# Editing a minibinder against a TerB family protein

The target is a TerB family tellurite resistance protein from a Myxococcales bacterium.

Target sequence: MDAKLATCLLYTKVLTADGMMTENERAFLEQAMKHHGLTAEDRQKVLDLEGWDRAESALKSLDRESKERIVADLLDAASADGRLSPLEVATVKAIARDLGVET

Starting binder: SYLSIQISFVRRKLRRIDNLLDTFEEMEEEDDDDDDEEFRRFMIRILRRSKSDLEARLAFLEAQA

Folding the sequences together gives this model.
């Protein structure tokens, strides 16, 4: 699985932690997918959460700095509508732990 | 222009990172739960690193303008 696809899948996982995405959160996800240059096919996979179960595994081989940058980006996503949800933060914490960077 | 779009994206991301840092740094004055404090310090560390990297990228992009 491509790392850019895996990162956007994690964005979607964080943004849907509370349920459906707000319009601001959706706009953030759309902009992130454009920034990463996802194909239309991969964009649809992100929106459907297709393959999210493999997304963390695809990112575990990255160096620590890259993993920390992804976690910072996930926090940025969680604050996309100007609020920081405790459930979204808890989701980011769980992802950081699974990537092995929480220390 | 494409460069202008990139600069705007980086500036917006920096603003959000500053707001996040303010939020986590203000929590510093609350409970001394060890697990929560470790997570807070970790988050502050990675946000400061991300800010520094983005500031360098912004300076590079602005020099090209």
């Amino acid at each position: 699985m491509d790392a850019k696809l895996a990162t956007c899948l994690l964005y979607t996982k964080v943004l849907t932690a509370d349920g459906m995405m707000t319009e601001n959160e959706r706009a953030f996800l759309e902009q992130a997918m454009k920034h990463h240059g996802l194909t239309a096919e991969d964009r649809q996979k992100v929106l459907d959460l297709e393959g999210w179960d493999r997304a963390e595994s695809a990112l575990k081989s990255l160096d620590r700095e890259s993993k920390e940058r992804i976690v910072a980006d996930l926090l940025d996503a969680a604050s996309a509508d100007g609020r920081l949800s405790p459930l979204e933060v808890a989701t980011v914490k769980a992802i950081a732990r699974d990537l092995g960077v929480e220390t | 222009s494409y460069l202008s779009i990139q600069i705007s994206f980086v500036r917006r991301k920096l603003r959000r990172i500053d707001n996040l840092l303010d939020t986590f740094e203000e929590m510093e004055e609350e409970d001394d739960d060890d697990d929560d404090e470790e997570f807070r310090r970790f988050m502050i560390r990675i946000l400061r690193r991300s800010k520094s990297d983005l500031e360098a990228r912004l300076a590079f992009l602005e020099a090209q303008a």

All structures and outcomes below are computed predictions that no measurement has verified.

Mutant 1. The edit I46W replaces an isoleucine on the binder's second helix that rests against target E68, V71 and A72. When introduced into this binder, it is predicted to impair binding severely. The mutant has no reliable docked position, probably because the bulky indole cannot fit where isoleucine sits. The starting design remains the incumbent, the best so far.

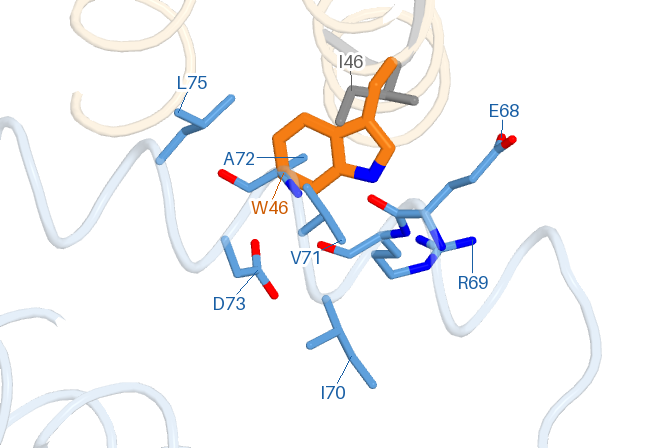
I46W overlaid on the earlier pose, with the old side chain gray, the new one orange, and target residues including E68, V71 and A72 blue. The close-ups each come from a single predicted structure, whose polar contacts are dashed; the text follows the consensus of the predictions, so the two can differ.

Mutant 2. F39T, also on helix 2, removes a ring lying against target K93 and E102. So, the mutant versus the incumbent: they are predicted to bind about the same, and the edit is dropped. Threonine still touches target K93 and hydrogen-bonds to it, which may offset the lost ring.

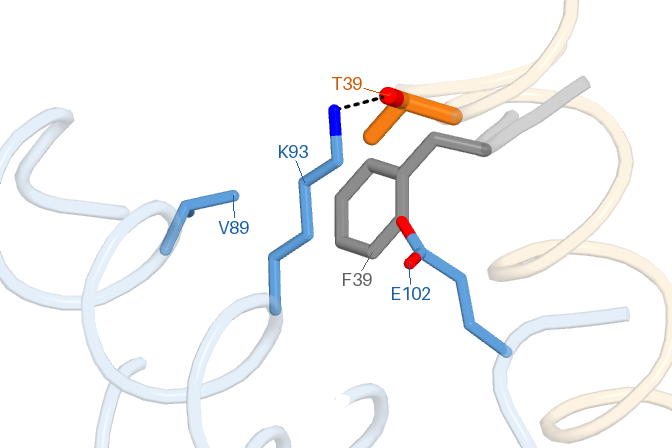
F39T beside target V89, K93 and E102.

Mutant 3. F9Y/D35E/M43F spans both helices. On helix 1, F9 contacts target Q31 and H35; on helix 2, D35 grazes target K93 and M43 meets target L75. With these edits, the binder is predicted to grip far better, and it becomes the incumbent. Y9 keeps the same partners, the longer E35 forms a salt bridge with target R97, and F43 spreads across target L75, V92 and K93. Fuller packing and the new charge pair may both help, though their shares cannot be separated.

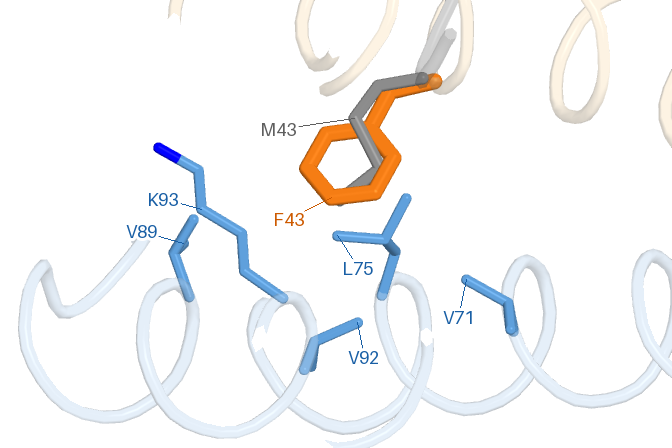
M43F among target L75, V92 and K93.

Mutant 4. Q6E changes a helix 1 glutamine with no steady partner on the target. When introduced, it is predicted to improve binding, and it is carried forward. E6 hydrogen-bonds to target H35, plausibly because a carboxylate is a stronger acceptor than an amide.

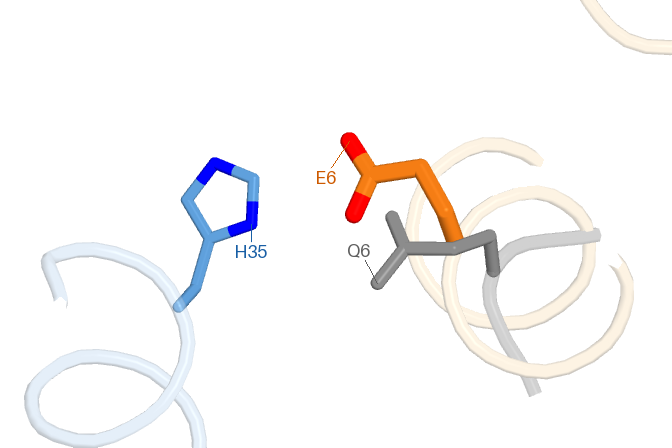
Q6E beside target H35.

Mutant 5. R16K/E35W alters two charged residues. R16, on helix 1, lies against target F28 and forms a salt bridge with target D76, while binder E35 pairs with target R97. Versus the incumbent, the mutant is expected to bind much more weakly. K16 keeps its salt bridge but leaves target F28, and W35 trades its charge pair for packing against target K93. Either loss could matter.

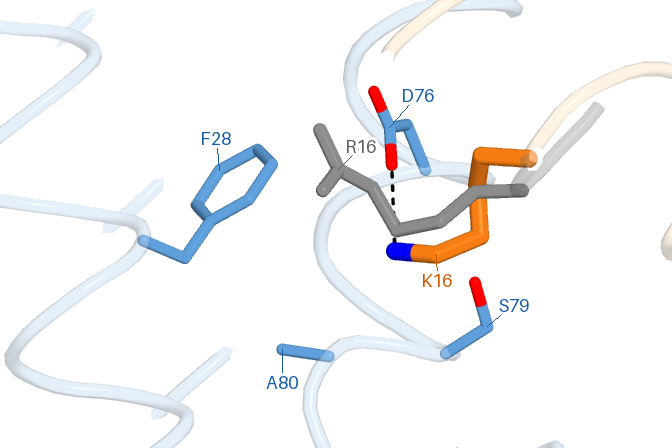
R16K near target F28 and D76.

Mutant 6. In R12Y/K13A/I46N, helix 1 gives up R12, which brushes target Q31, and K13, which pairs with target D73 and D76. Helix 2 gives up the isoleucine against target E68, V71 and A72. With these edits, the modelled grip is far worse, and no dependable pose emerges. A polar amide at the hydrophobic seat of I46 is a reasonable suspect, but it is not tested alone.

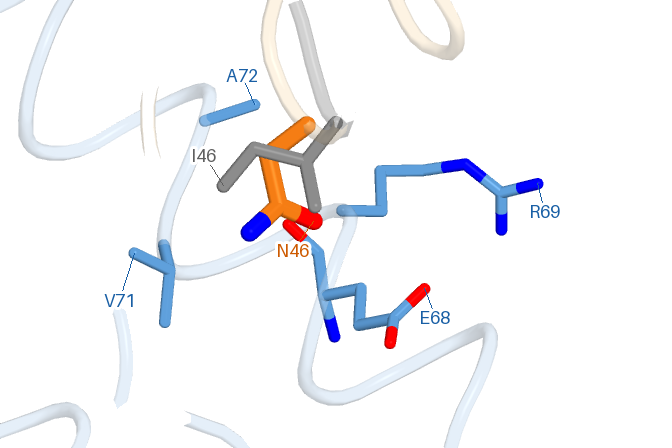
I46N overlaid on the earlier pose, near target E68, V71 and A72.

Mutant 7. K13S/F39T removes the lysine paired with target D73 and D76, and the ring now touching target K93, R97 and E102. Introduced together, the edits are predicted to improve binding, and both join the incumbent. S13 hydrogen-bonds to target D76, T39 does so to target K93 and E102, and binder E35 adds a salt bridge to target K93. Binder I5 and Y9 also gain contact with target K34 and A32, respectively. Since F39T alone is neutral in the starting design, the gain may come from K13S, the combination or the changed background.

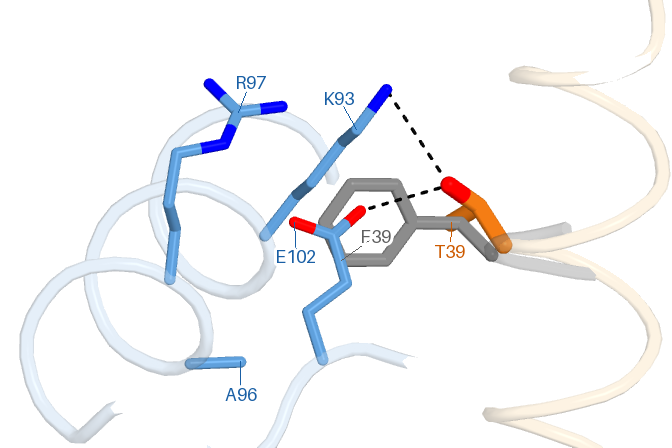
F39T with target K93, R97 and E102.

Mutant 8. D53E lengthens a helix 2 acid that pairs with target R69. So, mutant versus incumbent: predicted binding is about equal, and D53 stays. The salt bridge survives, suggesting that either length serves, although binder I5 loses its contact with target K34 and binder R49 its salt bridge with target E65.

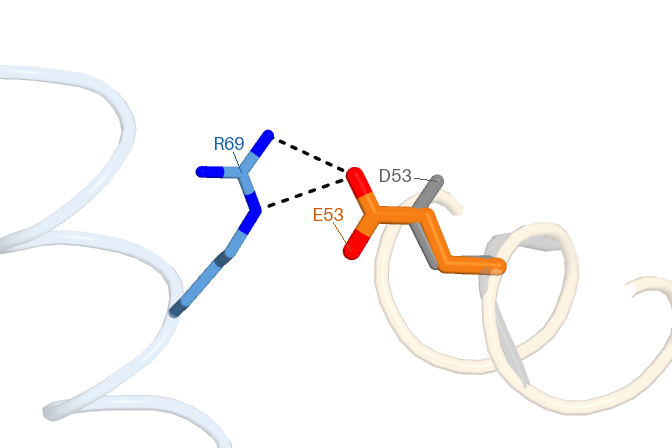
D53E beside target R69.

Mutant 9. R12K/E35R/I46P changes the arginine now hydrogen-bonded to target Q31, the glutamate paired with target K93 and R97, and the isoleucine against target E68, V71 and A72. With these edits, the binder is predicted to grip far worse. It cannot be placed with confidence. Proline may disrupt helix 2, and R35 may repel the target's basic residues.

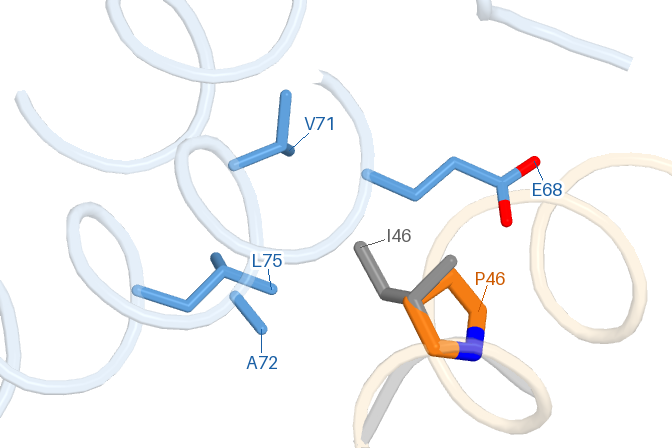
I46P overlaid on the earlier pose, near target E68, V71 and A72.

Mutant 10. I46V trims one carbon from the side chain facing target E68, V71 and A72. When introduced, it has little effect on computed binding and is not kept. Valine no longer reaches target V71, but binder F42 and F43 now do, perhaps compensating.

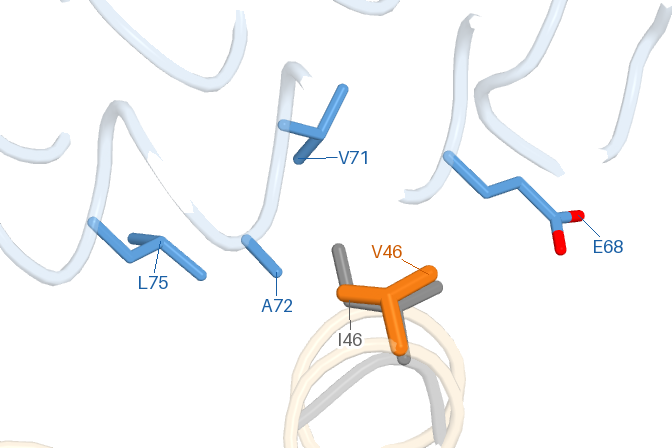
I46V with target E68, V71, A72 and L75.

Mutant 11. E29G/E38A/I46V combines that trim with changes to binder E29, a loop residue without steady target contact, and E38, which grazes target T103 from helix 2. Set against the incumbent, the mutant is predicted to bind similarly, so the incumbent stands. Binder F42 and F43 again cover target V71. Neither G29 nor A38 holds a contact, and the acids they replace appear dispensable.

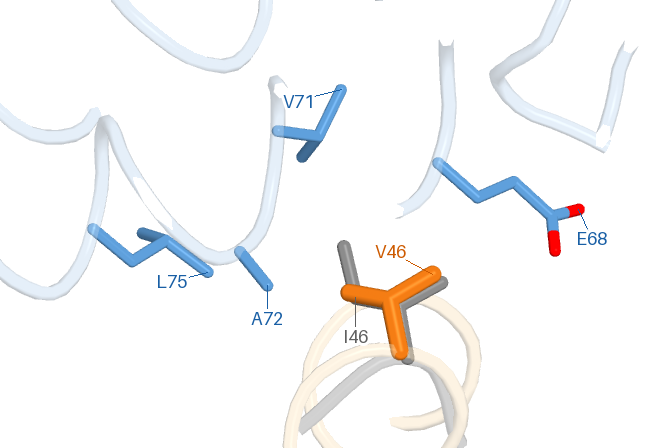
I46V amid target E68, V71, A72 and L75.

Mutant 12. F43H swaps the ring nestled against target L75, V92 and K93. With this edit, the predicted grip is far worse, and no trustworthy pose remains. Histidine is smaller and more polar than phenylalanine, so this patch probably needs hydrophobic bulk, which an aromatic ring does not guarantee.

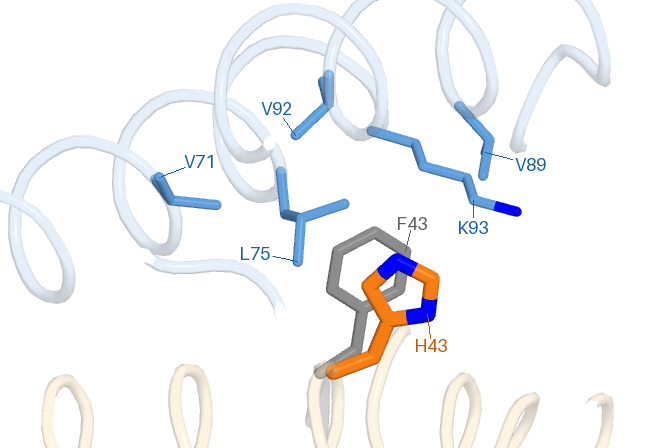
F43H overlaid on the earlier pose, near target L75, V92 and K93.

Mutant 13. Y9W/L20F/F24Y enlarges three helix 1 residues. Y9 touches target Q31, A32 and H35; L20 touches target L75, S79 and L84; and F24 touches target L84. When introduced, the edits are predicted to impair binding greatly. W9 adds target F28, F20 loses target S79, and Y24 keeps its partner. Other packing is gained too, so the contacts do not readily explain the drop.

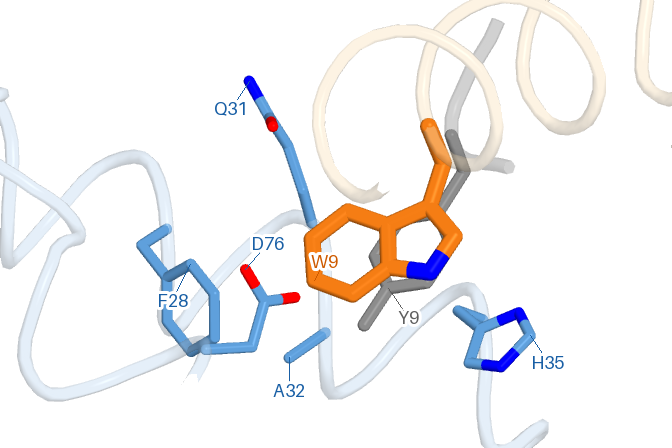
Y9W among target F28, Q31, A32 and H35.

Mutant 14. E30H/E38A/I46V changes a loop glutamate with no steady partner, along with the acid near target T103 and the isoleucine against target E68, V71 and A72. So, mutant versus incumbent: they are expected to bind about equally, and nothing is carried forward. H30 makes no lasting contact, and the binder's neighbouring rings again take over target V71, likely covering for the shorter valine.

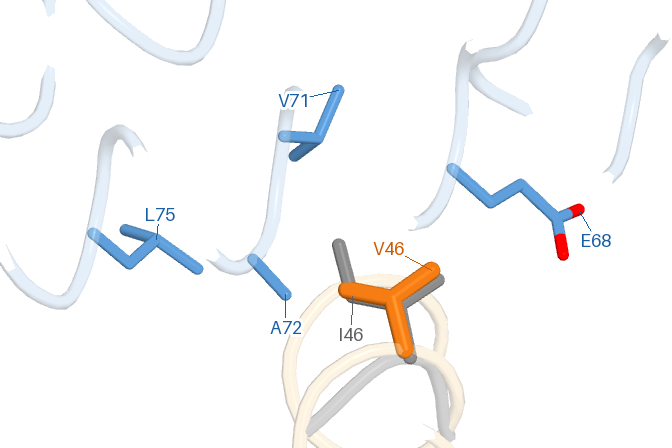
I46V facing target E68, V71, A72 and L75.

Mutant 15. E6F/L20M/L54V replaces the glutamate bonded to target H35, the leucine against target L75, S79 and L84, and a helix 2 leucine that skims target R69. With these edits, the computed grip is much worse. M20 keeps the same partners, but F6 and V54 have no steady ones, and binder I5, Y9 and R12 shed contacts. Losing the E6 hydrogen bond may loosen this end of helix 1, though the other edits could contribute.

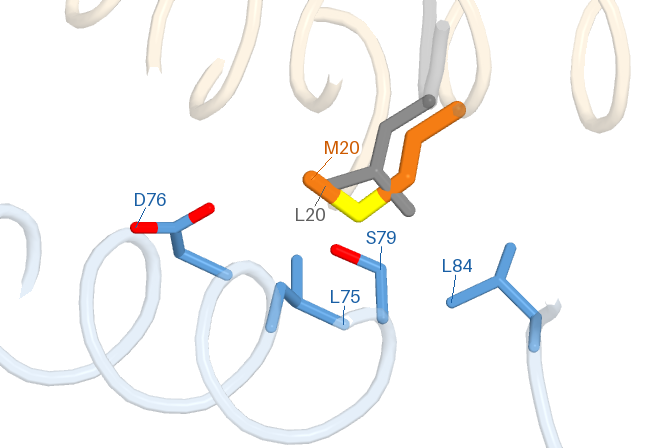
L20M beside target L75, S79 and L84.

Mutant 16. R12T/R16Y/S50M removes the arginine bonded to target Q31, the arginine against target F28 and D76, and a helix 2 serine lightly touching target R69 and A72. When introduced, the edits are predicted to impair binding sharply. T12 has no steady partner, Y16 only grazes target D76, and M50 rests on target A72. The binder shifts and loses contacts near the start of helix 1, possibly because the arginines help position that helix.

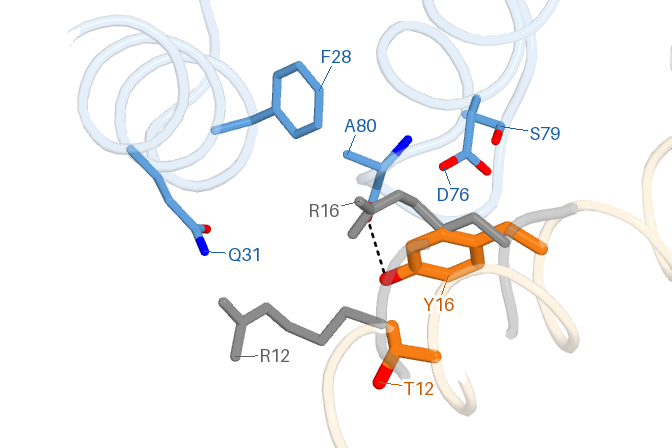
R16Y and R12T near target F28, Q31 and D76.

The best design overall is mutant 7, which carries Q6E/F9Y/K13S/D35E/F39T/M43F relative to the start. It is predicted to bind far better than the starting binder, and its interface is modelled with confidence.

Final sequence: SYLSIEISYVRRSLRRIDNLLDTFEEMEEEDDDDEDEETRRFFIRILRRSKSDLEARLAFLEAQA

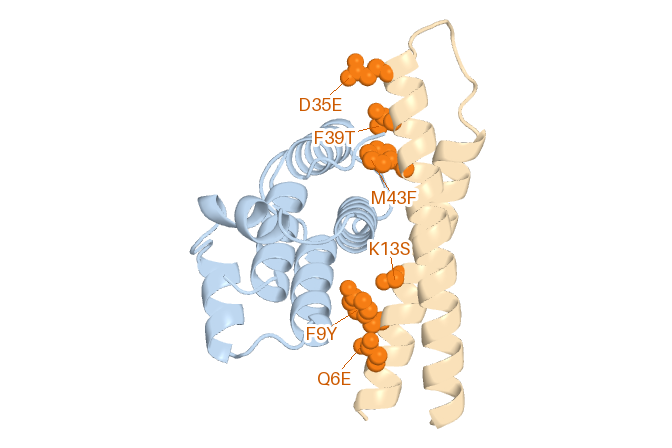
The final complex, with the target pale blue, the binder pale orange, and side chains that differ from the start as orange spheres.

The predictions favor a hydrophobic centre of closely fitted side chains. Binder position 43 suits phenylalanine, against target L75, V92 and K93, and position 46 suits isoleucine or valine, against target E68 and A72. Binder L20, F24 and L47 cover the patch around target L75 and L84, while F42 reaches target V101.

Around that centre, they favor matched polar partners. On helix 1, these are glutamate at 6 for target H35, arginine at 12 for target Q31, and serine at 13 and arginine at 16 for target D76, with tyrosine at 9 packing alongside. On helix 2, they are glutamate at 35 for target K93 and R97, threonine at 39 for target K93 and E102, and either acid at 53 for target R69. Of these, only E6 shows a gain as a single edit. Binder R45 and R49 pair with target E68 and E65 but are never varied, and positions 29, 30 and 38 appear tolerant.

The predictions most clearly disfavor tryptophan at 46 and histidine at 43. Combined edits also argue, less certainly, against asparagine or proline at 46, larger side chains at 9, 20 and 24, and giving up binder E6, R12, R16 or E35.